# Designing a minibinder for a putative quinol monooxygenase

How can a small protein grip a surface that is both charged and greasy? This site, on a putative quinol monooxygenase from Actinomycetes, is mostly helical and mixes glutamates with hydrophobic side chains and glycines. A binder must cover the nonpolar parts without stranding charges away from water. All structures and outcomes here are computed, and none is confirmed by experiment.

Target: MDLKLGVLALLEAKPEKAAEVKEFLIGGKEVVDREPGTRTWYAFQIDDTHFGIFDSFADGDARRAHLGGEIPKALGEVGPGLLAKEPELHTVDLLAVKREKGDVPS

Starting binder: SRPYTLEEIRAALKRMVRDPKVSFPAIFHEMAVMLARSGLSEEQKEEVRREVAAARAERRRRFGPAAQ

This is the structural model for those sequences.
């Protein structure tokens, strides 16, 4: 099944909270592992205070389920205390995707 | 789904703190999920956040410095 849609979230941590933002993102892996429609999920760090999440979906229903799911709710809970500003969110259409041979959606 | 109660949140935290297979980052994120889905006051949420912060030291005592 082709991946067609994604979400890019960009996060700016308060400088004194950067370690907590990192922990929050690392911990999100176990939560997202329970979401069958979220086919790939990458949490990443750009620099000391800038982080992000990129994920992908086969269709709009799967993306809507993720955007209404536990990670966005948890981010809303911790964000005011941890982030310098509101997350920057982009819903994207995937123009091209390369997956390794043997990558199997779970 | 119905909101988590304080009792349920504390029971979940206690269970995760005692489980060596659960990392502290996972505990932190899971507790944020549960707080977001609770009917707790901000005062109660702050109390839970302090308990979560304390869990890092408790896990080091239970499982040693290699634990997260």
């Amino acid at each position: 099944m082709d991946l067609k849609l994604g979400v890019l979230a960009l996060l700016e941590a308060k400088p004194e909270k950067a370690a907590e933002v990192k922990e929050f993102l690392i911990g999100g892996k176990e939560v997202v592992d329970r979401e069958p429609g979220t086919r790939t999920w990458y949490a990443f760090q750009i620099d000391d205070t800038h982080f992000g999440i990129f994920d992908s979906f086969a269709d709009g229903d799967a993306r809507r389920a993720h955007l209404g799911g536990e990670i966005p709710k948890a981010l809303g809970e911790v964000g005011p205390g941890l982030l310098a500003k509101e997350p920057e969110l982009h819903t994207v259409d995937l123009l091209a995707v390369k997956r390794e041979k043997g990558d199997v959606p779970s | 789904s119905r909101p988590y109660t304080l009792e349920e949140i504390r029971a979940a935290l206690k269970r995760m703190v005692r489980d060596p297979k659960v990392s502290f980052p996972a505990i932190f994120h899971e507790m944020a999920v549960m707080l977001a889905r609770s009917g707790l006051s901000e005062e109660q949420k702050e109390e839970v956040r302090r308990e979560v912060a304390a869990a890092r030291a408790e896990r080091r005592r239970r499982f040693g410095p290699a634990a997260q």

The 68-residue binder docks mainly through helix 2, with helix 3 adding salt bridges. Each trial mutates the incumbent, the best design so far, and is compared with it.

## The middle of helix 2

Trial 1. Do F28L and H29F weaken the predicted interaction?

Result: No, it tightens, and both mutations are carried forward. Binder Phe29 keeps histidine's contacts with target Phe24, Gly27, Gly28, Val31 and Ile71, and adds Ala74. Glycines leave room for a flat ring, and a nonpolar one plausibly suits these surroundings. Binder Leu28 retains target Glu23 but gives up Glu20, Phe24 and Leu82. Neither mutation can take sole credit.

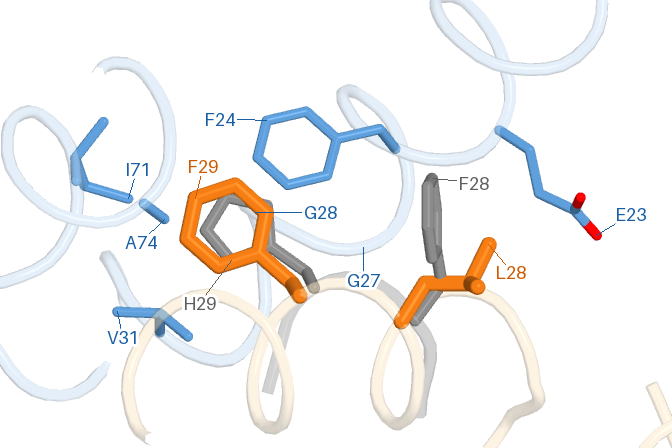
H29F and F28L near target Glu23, Phe24, Gly27 and Val31, with old side chains gray, new ones orange and target residues blue. Dashes in these pictures mark polar contacts in a single prediction; the discussion ignores those that don't recur across predictions.

Trial 2. True or false: the L28A, F29E, E30K, K45L variant is predicted to bind less tightly.

Result: True, far less, with no reliable docking. Binder Glu29 would bring charge into a nonpolar patch, while Lys30 and Leu45 cannot maintain the salt bridges to target Arg34 and Glu77.

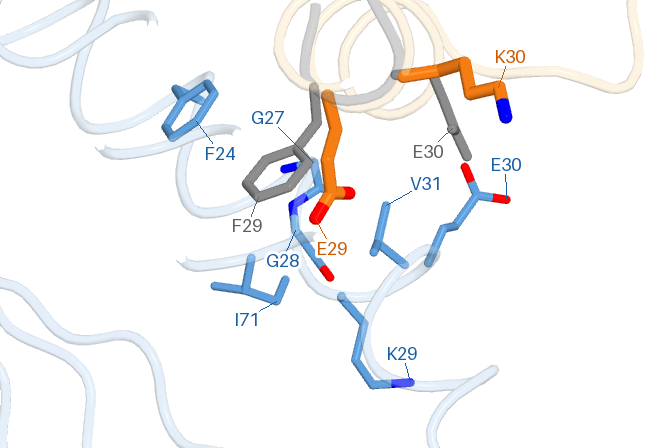
F29E and E30K, overlaid on the earlier pose, near target Phe24, Gly27 and Val31.

Trial 3. Which direction does predicted binding move with P25M and V33N?

Result: Sharply downward, leaving the placement uncertain. Binder Pro25 rests on target Glu23 and Ile26 in the incumbent, and Val33 on Glu70. Trading these compact nonpolar residues for a flexible chain and an amide may loosen the fit.

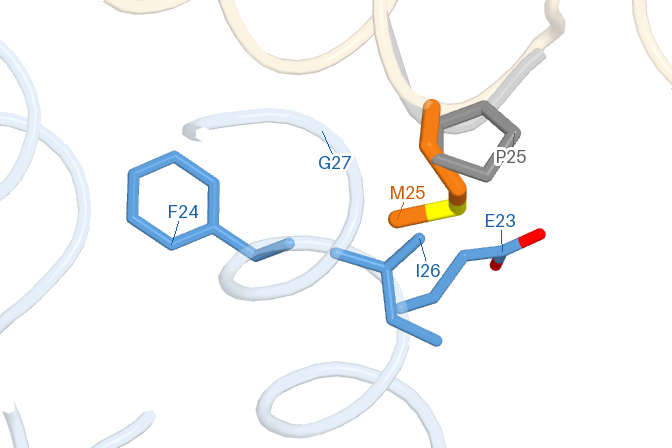
P25M, overlaid on the earlier pose, beside target Glu23 and Ile26.

## The charged rim

Trial 4. Do F24K and R56K help or hurt predicted binding?

Result: They hurt. Binder Lys24 packs against target Glu23, as phenylalanine does, and adds a salt bridge. Lys56, however, loses arginine's bridge to that same glutamate. The relocated charge pair apparently fails to compensate.

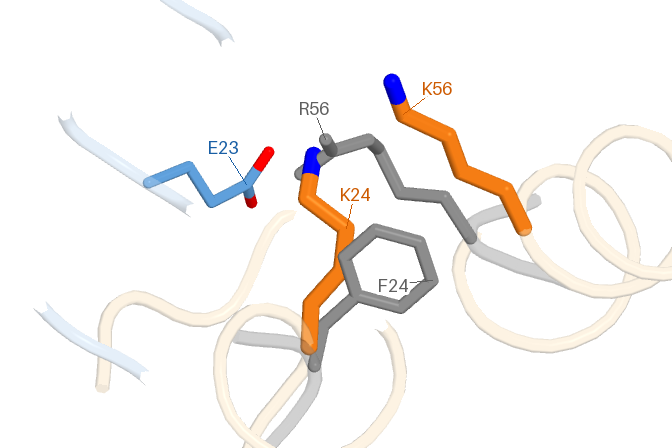
F24K and R56K around target Glu23.

Trial 5. True or false: with F24L and E30D, the binder is no longer predicted to bind as well.

Result: True, it does far worse and finds no dependable position. Both side chains shrink, so binder Leu24 may cover target Glu23 poorly, and Asp30 may fall short of Arg34.

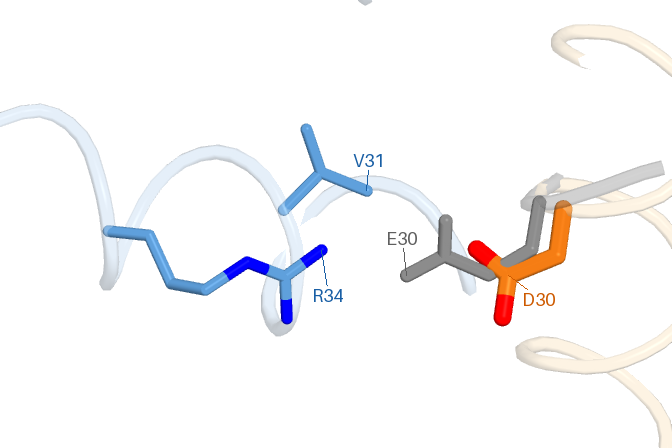
E30D near target Val31 and Arg34.

Trial 6. Do P25N and R37D weaken the modelled interaction?

Result: Yes, greatly, and the docking becomes unreliable. The incumbent's Arg37 pairs with target Glu70 and leans on Lys73, so aspartate would set acid against acid. Binder Pro25 is also lost, obscuring the cause.

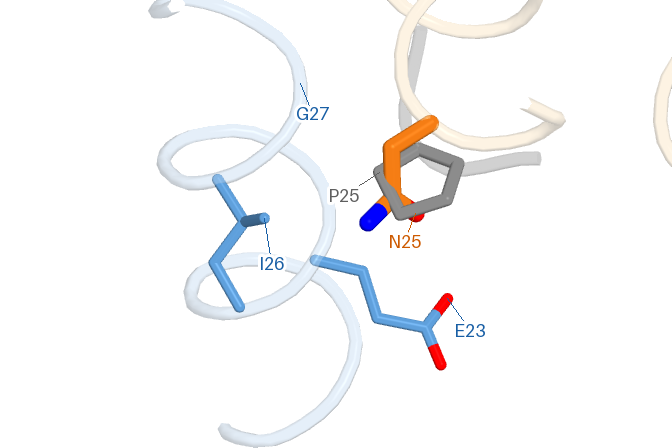
P25N beside target Glu23, Ile26 and Gly27.

Trial 7. True or false: the F24N, L28K variant is expected to bind less tightly.

Result: True, by a wide margin, with no convincing pose. Both original binder residues pack on target Glu23. Lysine might seem a natural partner, but nonpolar cover for the glutamate's carbon stem may matter more.

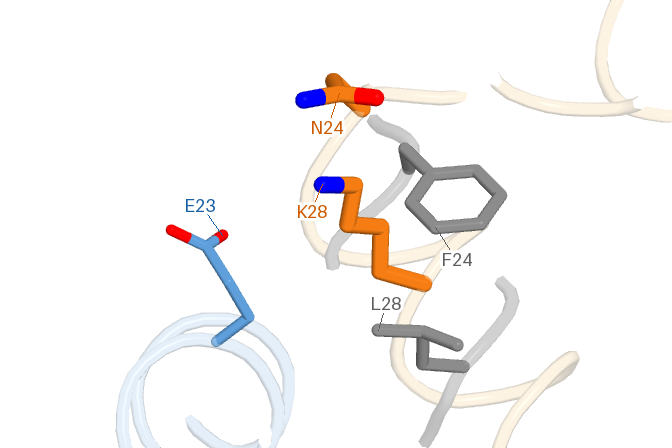
L28K and F24N near target Glu23.

Trial 8. Which way does predicted binding move with L28R, F29P, K45R and R56E?

Result: Steeply downward, and no clear arrangement emerges. Proline at binder position 29 removes the ring and probably distorts helix 2, while Glu56 would repel its former partner, target Glu23.

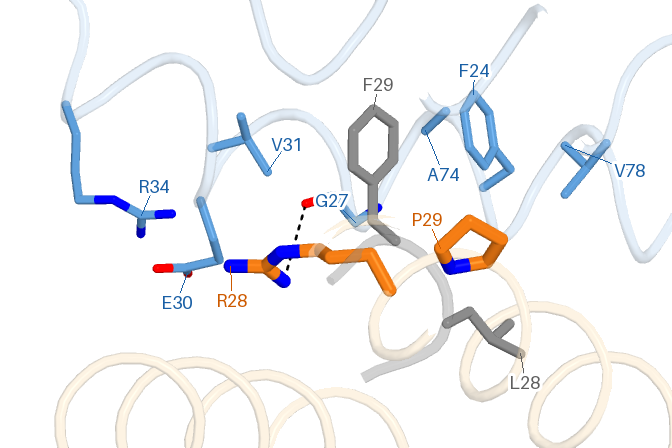
F29P and L28R near target Phe24, Gly27 and Val31.

Trial 9. Do F24L and K45S help or hurt computed binding?

Result: They hurt badly. Binder Leu24 only grazes target Glu23. Ser45 loses lysine's packing and salt bridge with target Glu77, and binder Ala36 leaves that glutamate too, suggesting a looser grip at both ends of helix 2.

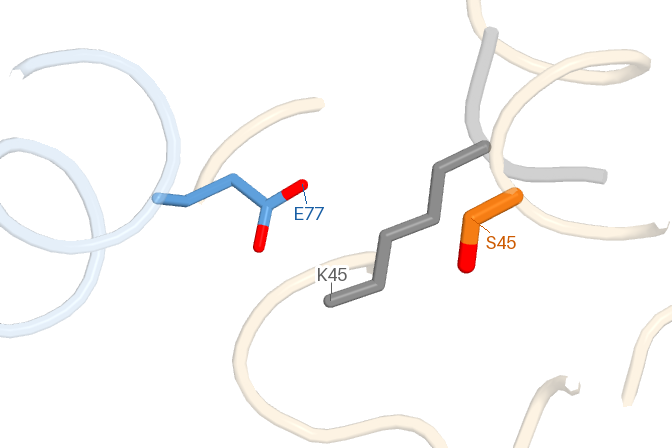
K45S beside target Glu77.

## Helix 2 and its approach

Trial 10. True or false: with L28F, F29Y, A36L and K45R, predicted binding falls short of the incumbent's.

Result: True, far short, and the pose is in doubt. All these side chains grow. Binder Tyr29 would push a hydroxyl into the nonpolar patch, and Leu36 may crowd target Lys73 and Glu77.

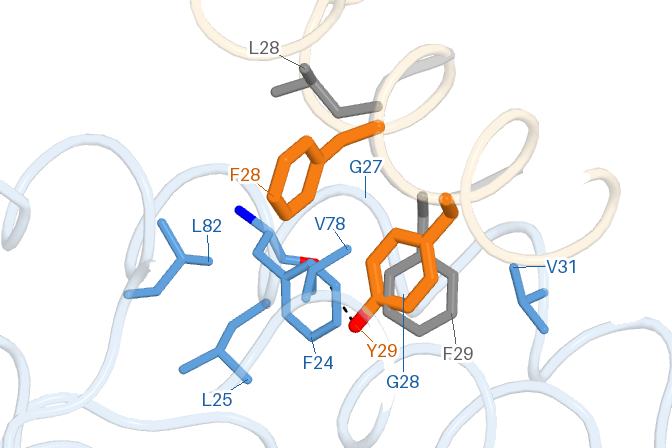
F29Y and L28F near target Phe24, Gly27, Val31 and Leu82.

Trial 11. Do K21A and P25A weaken the predicted interaction?

Result: Yes, they do. Binder loop position 21 has no lasting target contact either way, and Ala25 keeps proline's partners, target Glu23 and Ile26. The contacts leave this unexplained, though proline may help shape the start of helix 2.

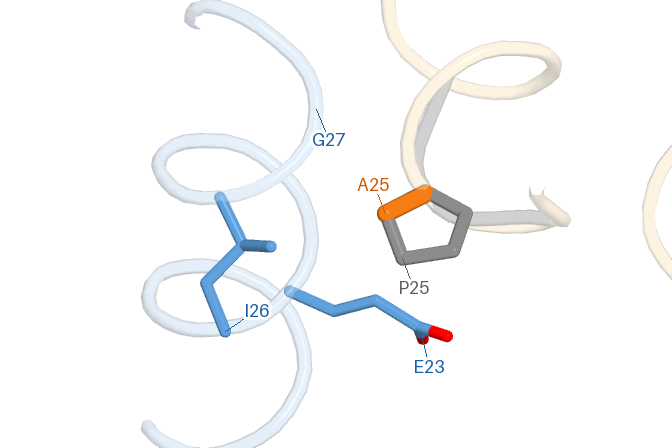
P25A against target Glu23, Ile26 and Gly27.

Trial 12. True or false: the S23N, F29L, E30Q, K45I variant is modelled to bind less tightly.

Result: True, much less, with no trustworthy docking. Binder Leu29 stays hydrophobic but lacks a flat face, and neutral Gln30 and Ile45 forfeit the salt bridges to target Arg34 and Glu77.

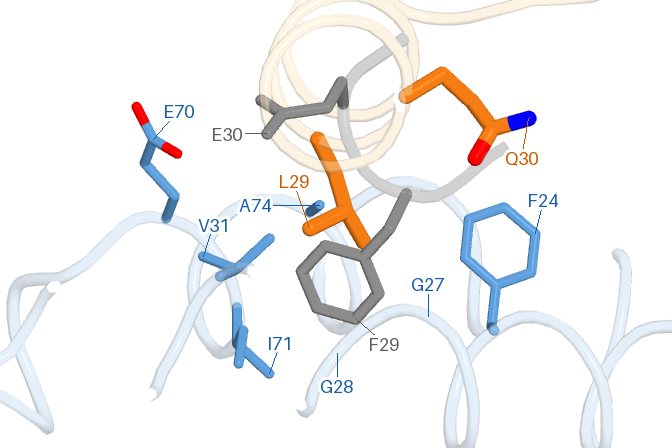
F29L and E30Q near target Phe24, Gly27, Val31 and Ile71.

Trial 13. Which direction does expected binding take with F29I and R56Q?

Result: Far downward, without a settled pose. Branched isoleucine may fit poorly over target Gly27 and Gly28, but binder Gln56 also lacks the charge that pairs with target Glu23.

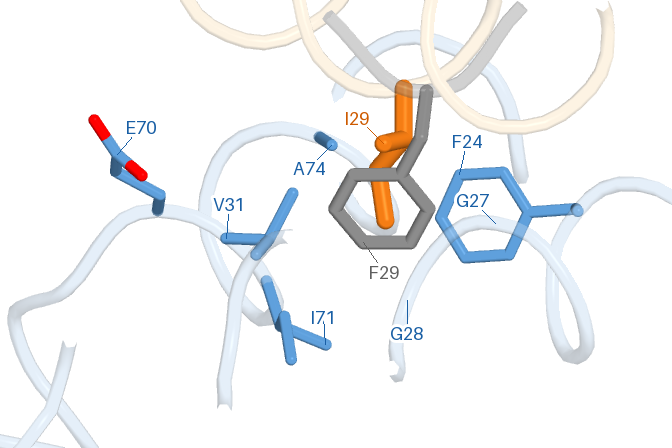
F29I near target Phe24, Gly27, Gly28 and Val31.

Trial 14. Do R15A and L28F help or hurt predicted binding?

Result: They hurt severely. Binder Phe28 adds target Glu20 and Phe24 to its Glu23 contact, while binder Arg37 slips off target Lys73. Position 15, in binder helix 1, makes no stable target contact. The ring may disturb the seating, or Arg15 may support the fold.

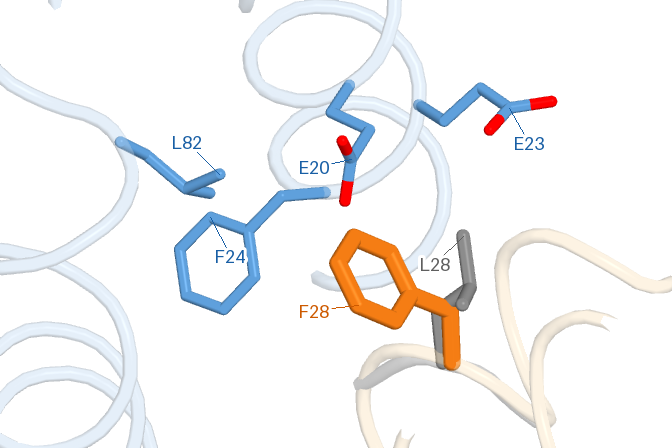
L28F among target Glu20, Glu23, Phe24 and Leu82.

## The flanks of the site

Trial 15. True or false: with K14E, A26M, A32F and A53L, the binder is no longer predicted to bind as well.

Result: False; it binds better in the model, and this variant becomes the incumbent. Binder Phe32 trades alanine's contacts with target Phe24 and Ala74 for Glu20, Val78 and Leu82. Met26 keeps target Glu30 and adds Val31, Leu53 reaches target Glu20, and Glu14 stays off the interface. Wider nonpolar coverage is a plausible cause, though no mutation is isolated.

The pose also shifts. Binder Ser23 gains a hydrogen bond to target Glu30, Leu28 reaches target Phe24, and Val33 moves from target Glu70 to Ala74. Binder Pro25 leaves target Glu23, and binder Glu30 loses its bridge to target Arg34.

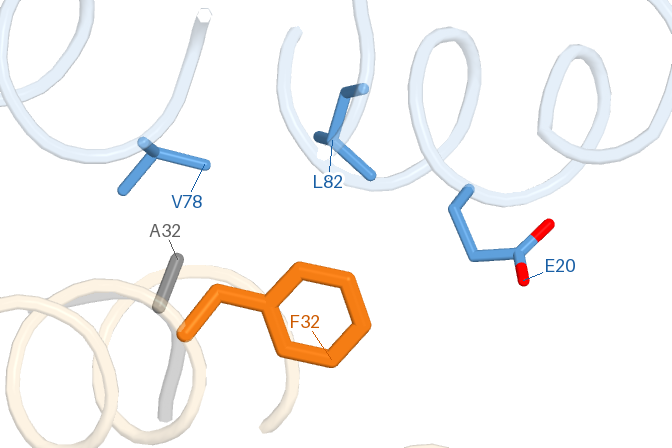
A32F near target Glu20, Val78 and Leu82, with the earlier binder overlaid on the variant's pose.

Trial 16. Do S23V and E46V weaken the computed interaction?

Result: Yes, substantially. Binder Val23 touches target Glu30 but cannot replace serine's hydrogen bond, and Val46 merely brushes Lys17, with which glutamate forms a salt bridge. Binder Phe24, Arg37 and Leu53 also lose their links to target Glu23, Glu70 and Glu20, respectively, suggesting that the polar pairs help align the interface.

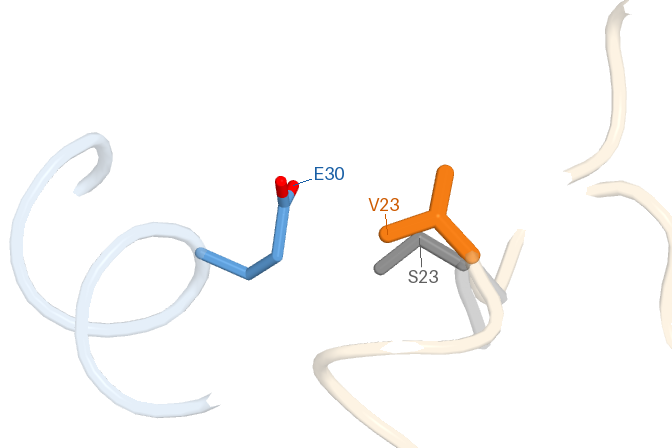
S23V beside target Glu30, with the earlier binder overlaid on the variant's pose.

Trial 17. True or false: the L28Q, F29Y variant is predicted to bind less tightly.

Result: True, far less, and its placement is unclear. Both binder positions pack on target Phe24 in the incumbent, where an amide and a hydroxyl may be costly to bury.

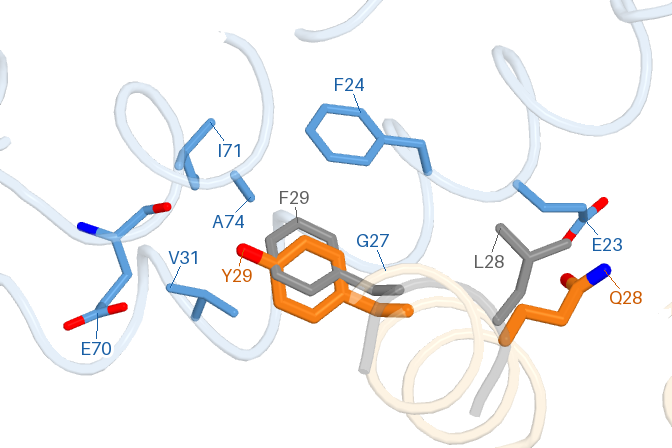
F29Y and L28Q near target Glu23, Phe24, Val31 and Ile71.

Trial 18. Which way does modelled binding move with F24H, P25N, R37N and L53N?

Result: A long way down, with no credible pose. Binder Asn37 cannot reproduce arginine's salt bridges, now to both target Glu70 and Glu77. The other mutations put polar groups against target Glu23, Ile26 and Glu20.

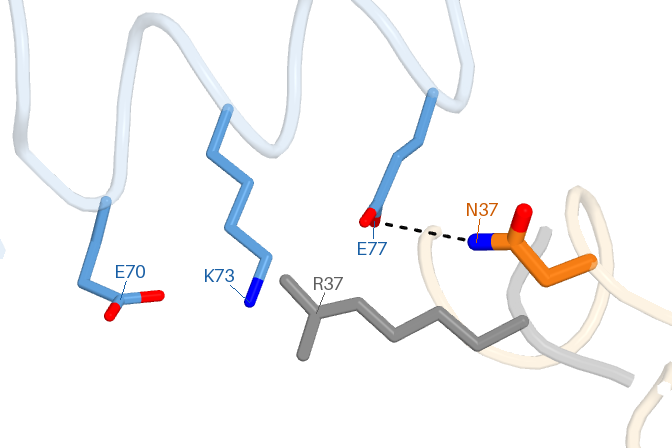
R37N near target Glu70, Lys73 and Glu77.

Trial 19. Do F24W, L28Y, R37K and R56M help or hurt predicted binding?

Result: They hurt heavily, and the docking is unresolved. Binder Trp24 and Tyr28 may crowd target Glu23, which also loses its salt bridge to position 56. Lys37 keeps its charge but may not span both glutamates.

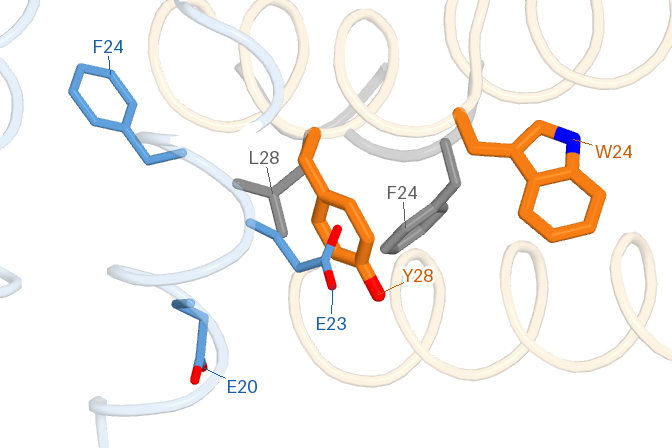
L28Y and F24W near target Glu20, Glu23 and Phe24.

## The whole interface

The best design comes from trial 15 and carries F28L, H29F, K14E, A26M, A32F and A53L. It is predicted to bind far better than the starting binder, with a confidently modelled interface.

Final binder: SRPYTLEEIRAALERMVRDPKVSFPMILFEMFVMLARSGLSEEQKEEVRREVLAARAERRRRFGPAAQ

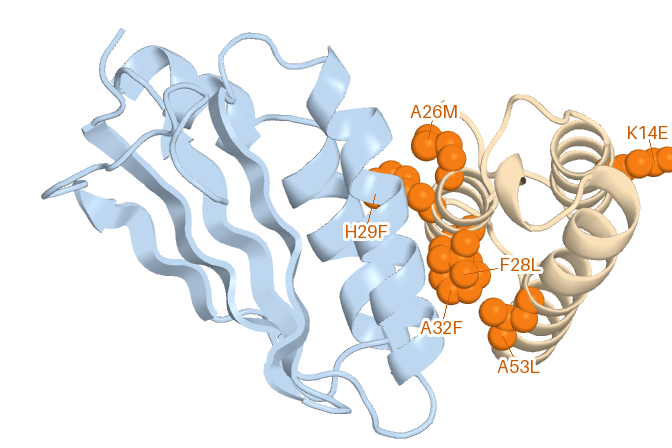
The final complex, with the target pale blue, the binder pale orange and side chains differing from the start as orange spheres.

Every trial combines mutations, so preferences at single positions remain inferences. The predictions favor a nonpolar center: binder Phe29 over target Gly27 and Gly28, Phe32 against Val78 and Leu82, and medium-sized Leu28 against Glu23 and Phe24. Binder Phe24, Pro25, Met26, Val33, Ala36 and Leu53 extend the packing.

At the rim they favor matched polar partners: binder Ser23 donating a hydrogen bond to target Glu30, Arg37 pairing with Glu70 and Glu77, Arg56 with Glu23, and Glu46 with Lys17. Some like charges appear tolerated, as binder Arg37 lies near target Lys73 and Arg49 near Lys17.

The predictions argue against charged, hydroxyl-bearing or aliphatic replacements for binder Phe29, polar or bulkier residues at 28, replacing Phe24 or Pro25, and stripping or reversing the charges that pair with the target's glutamates.